Q: The target is the FeS cluster biogenesis domain-containing protein from Lactobacillales, possibly one domain of a longer sequence. The binder is an antibody Fv, a heavy and a light variable domain. Here are both.
Target sequence: MNITFTDQAIERLQRYELSSKKMLLDFDDGVGPFSAVGSCSLDGDYRLILVKEDLDTPDYNEKITSNLGDVFIKDHTAVQFDDEMEVRFNPRYFTMPLVSPKRVLTDNLEVLDLSKTDLNSQIDRAHDC
Starting design, heavy and light: VH: DVHLQESGPGLVKPSQSLSLTCYVTGYSITSGYYWTWIRQFPGNKLEWMGYISSSGGIYYNPSLKNRISITRDTSKNQFFLKLNSVTAEDTASYYCAAPSDYYDDYFEYWGQGTTLTVSS VL: QIVLTQSPAIMSASPGEKVTLTCSASSTVNSDYLYWYQQKPGSSPKLWIYSTSKLASGVPARFSGSGSGTSYSLTISSLEAEDGASYFCHQVLGPQDTFGGGTKLEIK

Structure prediction before any mutation:
């Protein structure tokens, strides 16, 4: 399983300063430490979660390859991803779709930066259900 | 591989709505990238109208946002254009289009087009 | 909003001639998202050049694209009779992507 960030997506992601952070590619199935309590979502959501490098994330137990370093997923959500994926840039709406040769997984991969957050509280950087 | 075919009424009266269907064969609209409507005016000018993605996300040209609706029926592998309150300025050839697997911002696959005339 | 201008609207040339078609933008566009389409009468447009200079599948090597900033061109090194068509440039930046008005290339 591999994920490639395009040059245009990398440019957009520079503001998050990824070199000092652990990347979690998340499918929010209502399970794990980052699921919002009382979420109104009927479908799972794809997110890129950024945490401190040294944070213990045992639920994110499978490593996938990327051109920006290691990315971790919850192994039981692997079926929600594809073997070859790309994070792209949509110049019409300034969004970052997650795509594969088969489909668009999400039209905009939301970035949730929790690297400076008290993880005992819920933080929702996405505003839509 | 991918084949697109437009279908519509050909003639619509001013202030009514136009409705177009794109029939997609050879590929699932839930597996492709962006399922798009583009129109070409008399005098050859092209305009991107909007798209519906394979995940169901909908995006419109802001110049049309108050009048346009793009929908789909995944069981029939079809997507639709509705344009409300038409005027003579909406007379054009209407195309459905799609990118290839790696090119979501330009269009490799085009239908044959269907001409729509808005006239009394 | 960015306006793409293609002049002249109609151009005539003979087989074997070098032909250059121009596309001028009202402000800087991203060359990664600058495209050219070929359209023959009675047919839909067909992708011809993508990302300014990359040839689409099946496009003859006599075609080339170049440009940056506000100035882009499509060149045919030695015109063939089959190259008679309309050519459109297209750019994507923001939710109102734009097409040029096209240049019709007529073969003498």
């Amino acid at each position: 399983m591999n994920i490639t960030f395009t040059d245009q997506a990398i440019e957009r992601l520079q503001r998050y300063e990824l070199s000092s952070k652990k990347m979690l590619l998340d499918f929010d199935d209502g399970v794990g430490p980052f699921s919002a309590v009382g979420s109104c979502s009927l479908d799972g959501d794809y997110r890129l979660i950024l945490v401190k490098e040294d944070l213990d994330t045992p639920d994110y137990n499978e490593k996938i390859t990327s051109n920006l370093g290691d990315v971790f997923i919850k192994d039981h959500t692997a079926v929600q991803f594809d073997d070859e994926m790309e994070v792209r840039f949509n110049p019409r709406y300034f969004t970052m779709p997650l795509v594969s040769p088969k489909r668009v997984l999400t039209d905009n991969l939301e970035v949730l930066d929790l690297s400076k957050t008290d993880l005992n509280s819920q933080i929702d950087r996405a505003h839509d259900c | 591989d991918v084949h697109l075919q437009e279908s519509g009424p050909g003639l619509v009266k001013p202030s009514q709505s136009l409705s177009l269907t794109c029939y997609v064969t050879g590929y699932s609209i839930t597996s492709g990238y962006y399922w798009t409507w583009i129109r070409q005016f008399p005098g050859n000018k092209l305009e991107w109208m909007g798209y519906i993605s394979s995940s169901g996300g909908i995006y419109y040209n802001p110049s049309l946002k108050n009048r346009i609706s793009i929908t789909r029926d995944t069981s029939k592998n079809q997507f639709f254009l509705k344009l409300n309150s038409v005027t003579a300025e909406d007379t054009a050839s209407y195309y459905c289009a799609a990118p290839s697997d790696y090119y979501d911002d330009y269009f490799e696959y085009w239908g044959q087009g269907t001409t729509l005339t808005v006239s009394s | 909003q960015i306006v793409l201008t293609q002049s002249p609207a109609i151009m005539s040339a003979s087989p074997g001639e070098k032909v250059t078609l121009t596309c001028s933008a009202s402000s800087t566009v991203n060359s990664d998202y600058l495209y050219w389409y070929q359209q023959k009468p009675g047919s839909s447009p067909k992708l011809w050049i993508y990302s300014t200079s990359k040839l689409a599948s099946g496009v003859p090597a006599r075609f080339s694209g170049s440009g940056s900033g506000t100035s882009y061109s499509l060149t045919i090194s030695s015109l063939e009779a089959e190259d008679g068509a309309s050519y459109f440039c297209h750019q994507v930046l923001g939710p109102q992507d734009t097409f040029g008005g096209g240049t019709k290339l007529e073969i003498k």
How does this design sit on the target?

A: Structures and outcomes here are all computed, and nothing has been measured in a laboratory. For the starting design, the predictions don't settle on one way of sitting on the target, so no contact can be trusted yet. Residues are counted straight along each chain as shown, not by an antibody numbering scheme.

Q: The first round makes two changes in the third heavy CDR loop, Y102->S + D105->F. How do they affect this binder compared with the starting design?

A: The pair is predicted to outperform it, by a plain margin, and becomes the current lead. A readable interface now appears. The backbone of heavy S102 hydrogen-bonds target R88, and heavy F105 lies against target N90 and P91. A plausible reason is that an aromatic ring suits the proline surface better than a charged aspartate does. The round doesn't separate the two changes.

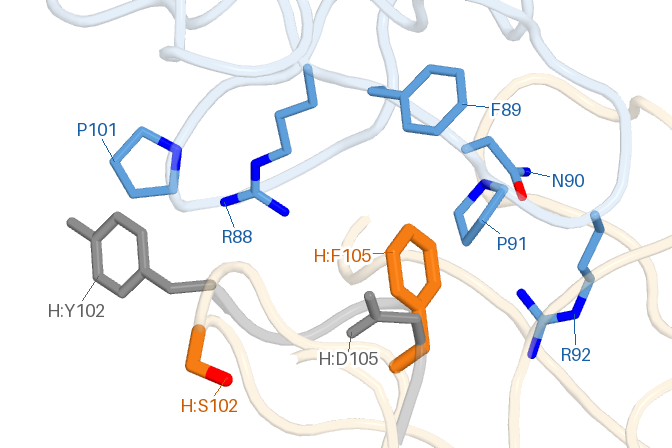
Heavy Y102->S and D105->F near target R88, N90 and P91, with the old side chains gray, the new ones orange and the target's residues blue. The close-ups each come from a single predicted structure, whose polar contacts are dashed; a bond that most other predictions lack is treated as absent in the text.

Q: The next round changes heavy P99->E + light D32->H + light L93->H, all in CDR loops. Is binding to the target preserved, improved or reduced?

A: Improved, and by a wide margin, according to the predictions; all three changes carry forward. Heavy P99 had no steady contact, while E99 forms a salt bridge with target R92. Light D32 only grazed target Q8, and H32 rests on it more fully. Light L93 had slight contact with target P91 and F94; H93 now stacks against F94.

The whole binder also shifts. Heavy Y34 gains a hydrogen bond to target N90 and contact with R92, and heavy Y51 gains a hydrogen bond to target Y93. In exchange, heavy G32 and Y33 lose their contacts with target S100, K102 and R103. Opposite charges meeting at R92 probably help, but the three changes can't be ranked.

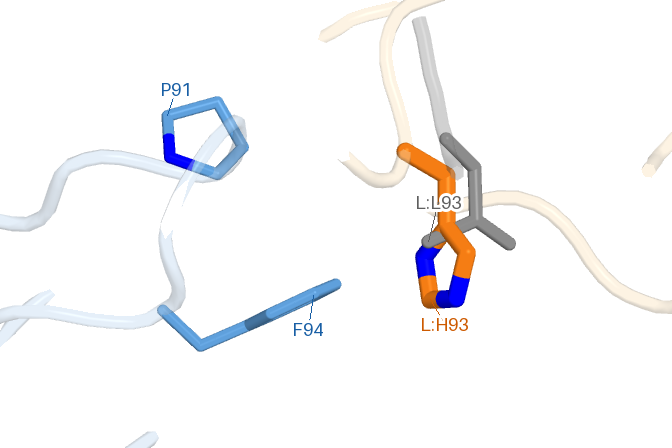
Light L93->H beside target P91 and F94, with the old binder laid onto the new pose.

Q: Now heavy Y34->F + Y51->N, with light H32->N + P95->A. Is this something I'd regret ordering, binding-wise?

A: Probably; binding is predicted to get much worse, so the current lead stays. In the lead, heavy Y34 hydrogen-bonds N90 and touches R92, heavy Y51 touches R92 and hydrogen-bonds Y93, light H32 covers Q8, and the backbone of light P95 hydrogen-bonds R92. The variant has no dependable placement, so its new contacts can't be read. Phenylalanine lacks tyrosine's hydroxyl, which may cost the bond to N90, but four changes came together and none can be singled out.

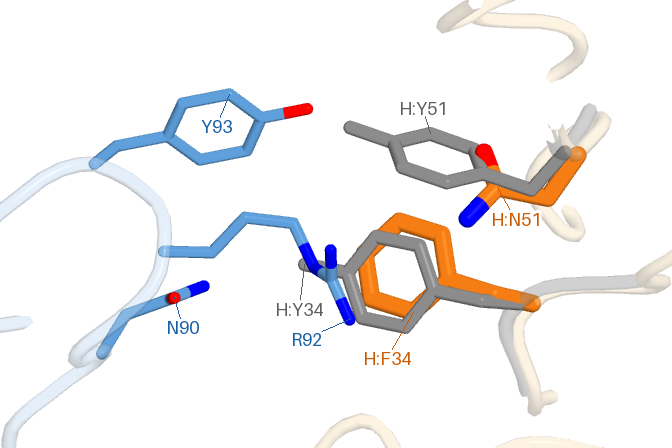
Heavy Y34->F and Y51->N near target N90, R92 and Y93, with the variant laid onto the earlier design's pose.

Q: What is the net effect on binding when the current lead is altered to give heavy F105->W + light Y33->A?

A: A large net loss in predicted binding, and neither change is kept. Heavy F105 lies on N90 and P91, while light Y33 reaches Q8, F89 and P91. Alanine is far smaller than tyrosine, so that side of the proline patch may be left bare. Tryptophan keeps an aromatic ring but is bulkier than phenylalanine; whether it would be tolerated alone remains unknown.

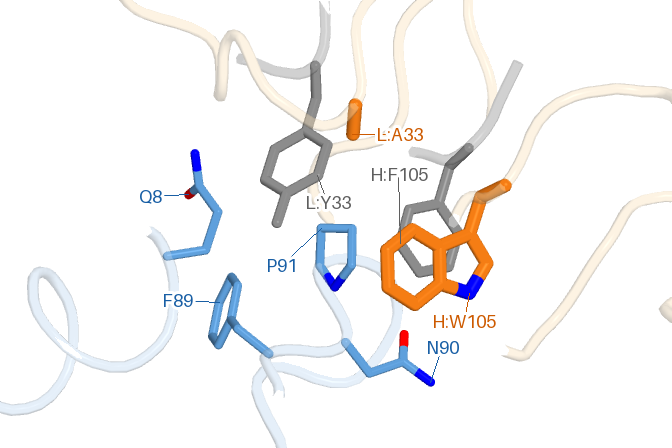
Heavy F105->W and light Y33->A around target Q8, F89, N90 and P91.

Q: Does heavy E99->V + light V92->E make this binder a weaker binder of the target?

A: Yes, much weaker by prediction, and the lead is unchanged. This round takes a negative charge from one CDR loop and places one in another. Heavy E99 pairs with R92, a salt bridge that valine, being uncharged, can't make. Light V92 sits against P91, where a charged glutamate is probably less at ease than a small greasy side chain. Either change could account for the loss.

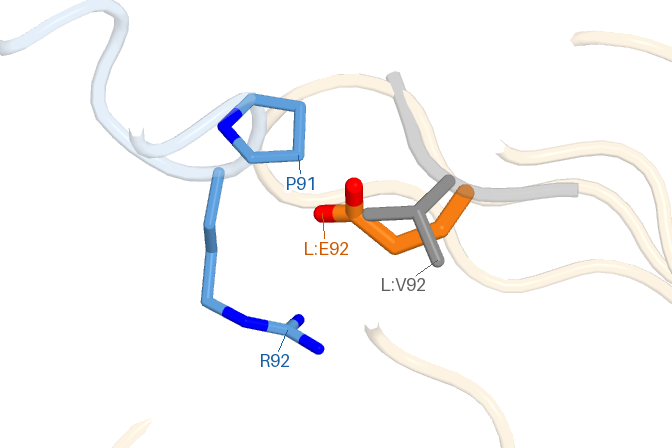
Light V92->E near target P91 and R92, with the variant laid onto the earlier design's pose.

Q: Next come heavy Y34->D + F105->N and light Y33->S. How do they affect this binder compared with the current lead?

A: They are predicted to underperform it badly, and the lead stands. Three aromatic side chains go at once: heavy Y34 from N90 and R92, heavy F105 from N90 and P91, and light Y33 from Q8, F89 and P91. The replacements are smaller and polar or charged, so they probably cover this surface less well. The round doesn't show which loss matters most.

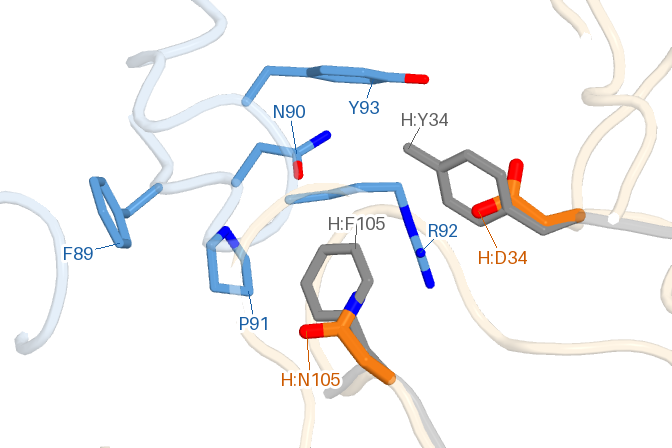
Heavy Y34->D and F105->N near target F89, N90, P91, R92 and Y93, with the variant laid onto the earlier design's pose.

Q: Take heavy Y34->T + light V92->L + light P95->Y. Is binding preserved, improved or reduced?

A: Reduced, and heavily, in the predictions; the lead is retained. Threonine keeps a hydroxyl at heavy 34 but loses the ring that touches R92. Light V92->L stays greasy against P91 but is larger. Light P95 meets R92 through its backbone, so the contact alone doesn't say why a new side chain there should matter. The cause stays open among the three.

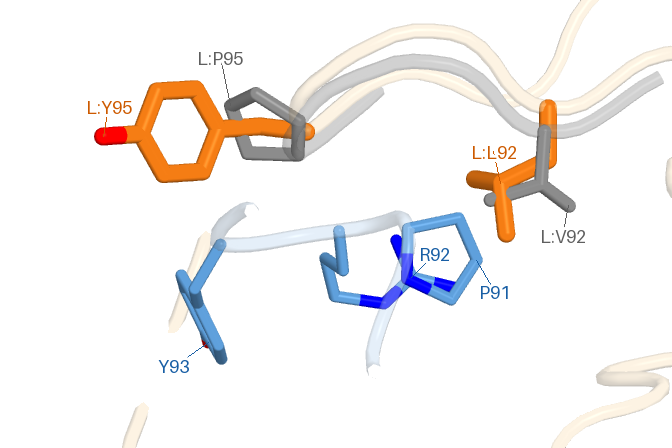
Light V92->L and P95->Y near target P91, R92 and Y93, with the variant laid onto the earlier design's pose.

Q: Heavy Y103->H + F105->S, together with light H32->V + G94->T. Is this something I'd regret ordering, binding-wise?

A: Probably; predicted binding falls steeply, and nothing carries forward. Heavy Y103 is a busy residue, touching target T6, E86 and R88 and hydrogen-bonding both E86 and R88. Heavy F105 covers N90 and P91, light H32 covers Q8, and light G94 joins P91 backbone to backbone. Serine is probably too small to replace the ring at heavy 105, though the other three changes may share the blame.

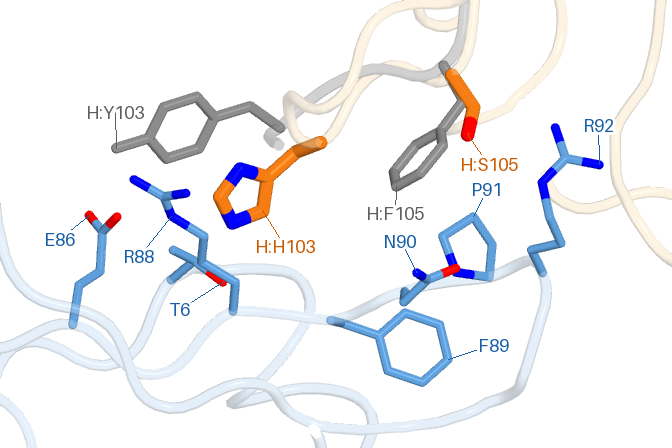
Heavy Y103->H and F105->S near target T6, E86, R88, F89, N90, P91 and R92, with the variant laid onto the earlier design's pose.

Q: What is the net effect of heavy S102->E + Y103->W with light H93->M + P95->Y?

A: A large net loss in predicted binding, so the lead holds. Heavy S102 and Y103 both hydrogen-bond R88, light H93 lies on F94, and light P95 holds R92 through its backbone. Tryptophan has no hydroxyl, so it may not replace tyrosine's hydrogen bonding to E86 and R88. A glutamate near R88 sounds attractive by charge, yet the combination fares poorly, and the contacts don't isolate why.

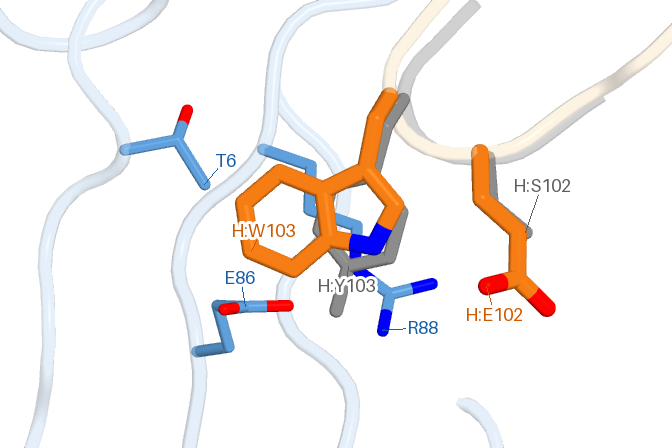
Heavy S102->E and Y103->W near target T6, E86 and R88.

Q: Four heavy-chain changes now: Y51->F + G57->D + S100->D + F105->Y. Do they make this a weaker binder of the target?

A: No, a stronger one, predicts the model, by a plain margin; all four join the current lead. Heavy Y105 keeps its place on N90 and P91 and adds a hydrogen bond to N90, a likely benefit of its hydroxyl. Heavy F51 still touches R92 but gives up the bond to Y93, so that bond seems dispensable in this combination. Heavy D57 and D100 make no steady contact, leaving their contribution unexplained. On the light chain, H32 gains a hydrogen bond to Q8 as N30 loses one.

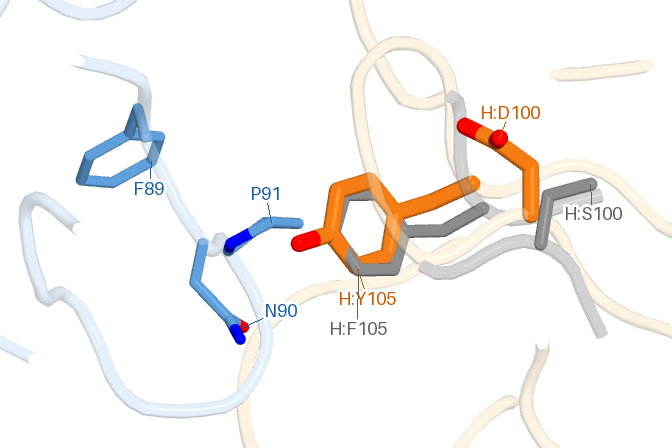
Heavy S100->D and F105->Y near target F89, N90 and P91.

Q: From that lead, heavy Y105->R + light V92->I + light D97->N. How do they compare with it?

A: They are predicted to underperform it by a wide margin, and the lead stays. Heavy Y105 gives up its ring on P91 and its bond to N90 for a positive charge. Light D97 forms a salt bridge with R92 that neutral asparagine can't make. Light V92->I is the milder swap, still greasy against P91. Losing the charge pair may hurt, but the round can't assign the loss.

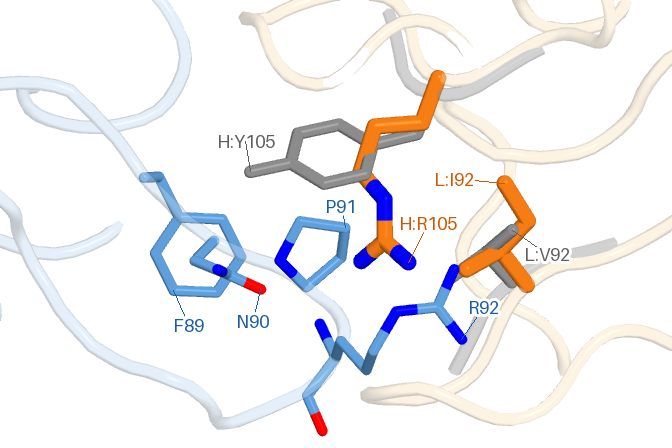
Heavy Y105->R and light V92->I near target F89, N90, P91 and R92, with the variant laid onto the earlier design's pose.

Q: Heavy S102->D + Y105->L, then. Is binding preserved, improved or reduced?

A: Reduced, and by a lot, on the predictions; neither change is adopted. Here the new contacts can be read. Heavy D102 trades a hydrogen bond to R88 for a salt bridge with it. Heavy L105 touches P91 and R92 but loses the hydrogen bond to N90, and light V92 loses P91. The new salt bridge evidently doesn't make up the difference, perhaps because leucine can't hydrogen-bond N90.

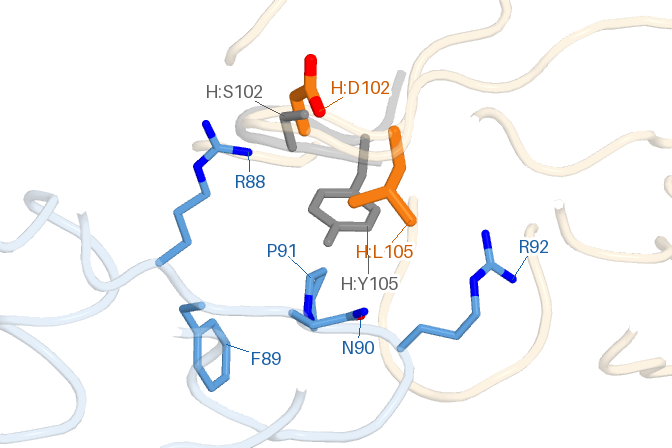
Heavy S102->D and Y105->L near target R88, F89, N90, P91 and R92.

Q: Heavy S102->A + light Y33->E + light G94->W: something I'd regret ordering, binding-wise?

A: Probably; binding is predicted to get far worse, and the lead remains. Alanine can't make a side-chain hydrogen bond to R88. Light Y33 lies on F89 and P91, where glutamate swaps a ring for a charge. Light G94 bonds P91 backbone to backbone, and a bulky tryptophan may crowd that close approach. All three are plausible culprits.

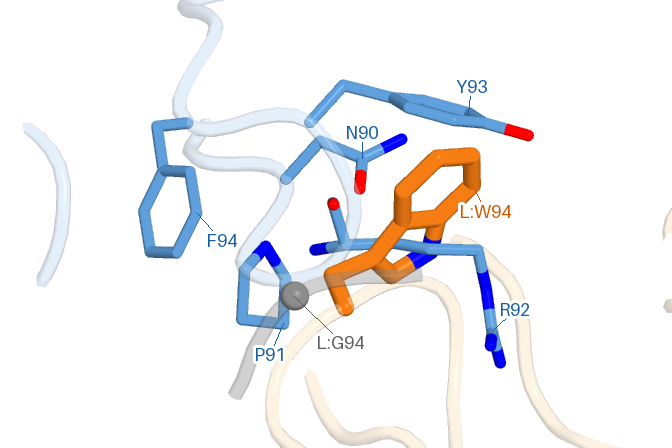
Light G94->W near target N90, P91, R92, Y93 and F94, with the variant laid onto the earlier design's pose.

Q: What is the net effect of heavy Y105->L + light V92->F?

A: A large net loss in predicted binding; the lead is kept. Both residues meet P91, and heavy Y105 also hydrogen-bonds N90. Leucine is greasy but lacks the ring and hydroxyl, while phenylalanine is much larger than valine. The contacts can't divide the loss between them.

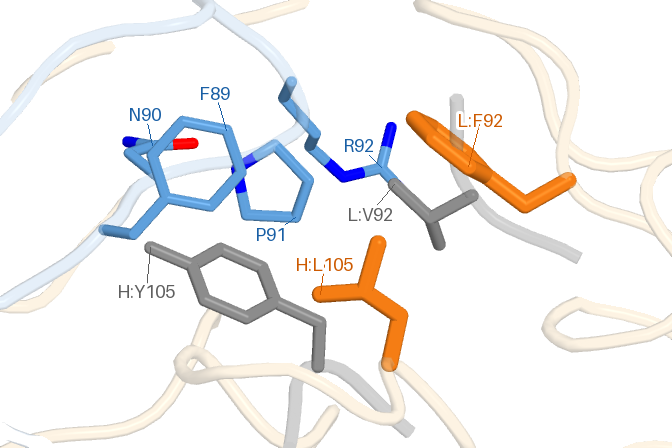
Heavy Y105->L and light V92->F near target F89, N90, P91 and R92.

Q: Which design comes out best overall?

A: The one carrying heavy Y51->F, G57->D, P99->E, S100->D, Y102->S and D105->Y, with light D32->H and L93->H. It is predicted to be far better than the start, with a well-defined interface.
Final design, heavy and light: VH: DVHLQESGPGLVKPSQSLSLTCYVTGYSITSGYYWTWIRQFPGNKLEWMGFISSSGDIYYNPSLKNRISITRDTSKNQFFLKLNSVTAEDTASYYCAAEDDSYDYYFEYWGQGTTLTVSS VL: QIVLTQSPAIMSASPGEKVTLTCSASSTVNSHYLYWYQQKPGSSPKLWIYSTSKLASGVPARFSGSGSGTSYSLTISSLEAEDGASYFCHQVHGPQDTFGGGTKLEIK

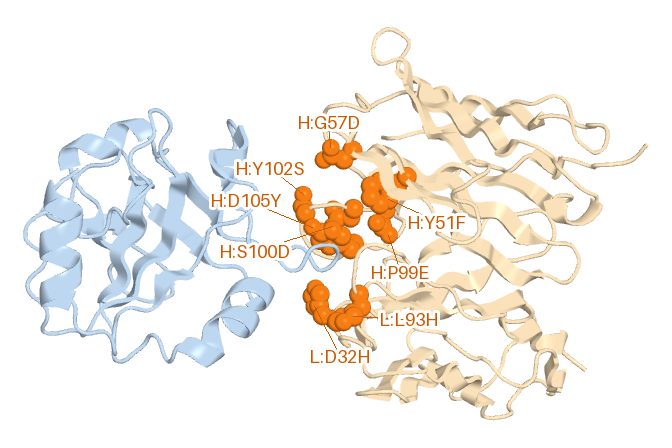
The whole final complex, with the target pale blue, the binder pale orange and the side chains that differ from the start as orange spheres.

Q: So what does this target want from a binder?

A: The predictions favor a binder that grips the loop from R88 to F94, with support at Q8, T6 and E86. R92 calls for negative charge, supplied by heavy E99 and light D97. P91 and N90 favor an aromatic ring at heavy 105: phenylalanine and tyrosine appear in the improving rounds, while tryptophan, leucine, asparagine, serine and arginine appear only in losing ones. Light Y33 and a compact, greasy V92 complete the cover over P91.

Keep tyrosine at heavy 34 for N90 and R92, and at heavy 103 for E86 and R88. Heavy S102 suits R88; acids there fare poorly in combination, even with a salt bridge formed. Histidines at light 32 and 93 serve Q8 and F94. Leave light G94 and P95 alone, since their backbones do the bonding. Heavy 51 is more forgiving, accepting phenylalanine in a winning set.

Avoid shrinking the aromatic residues, putting charge against P91, or removing the acids that face R92. Most of these changes were tried in groups, so each is a sound default and not a proven rule.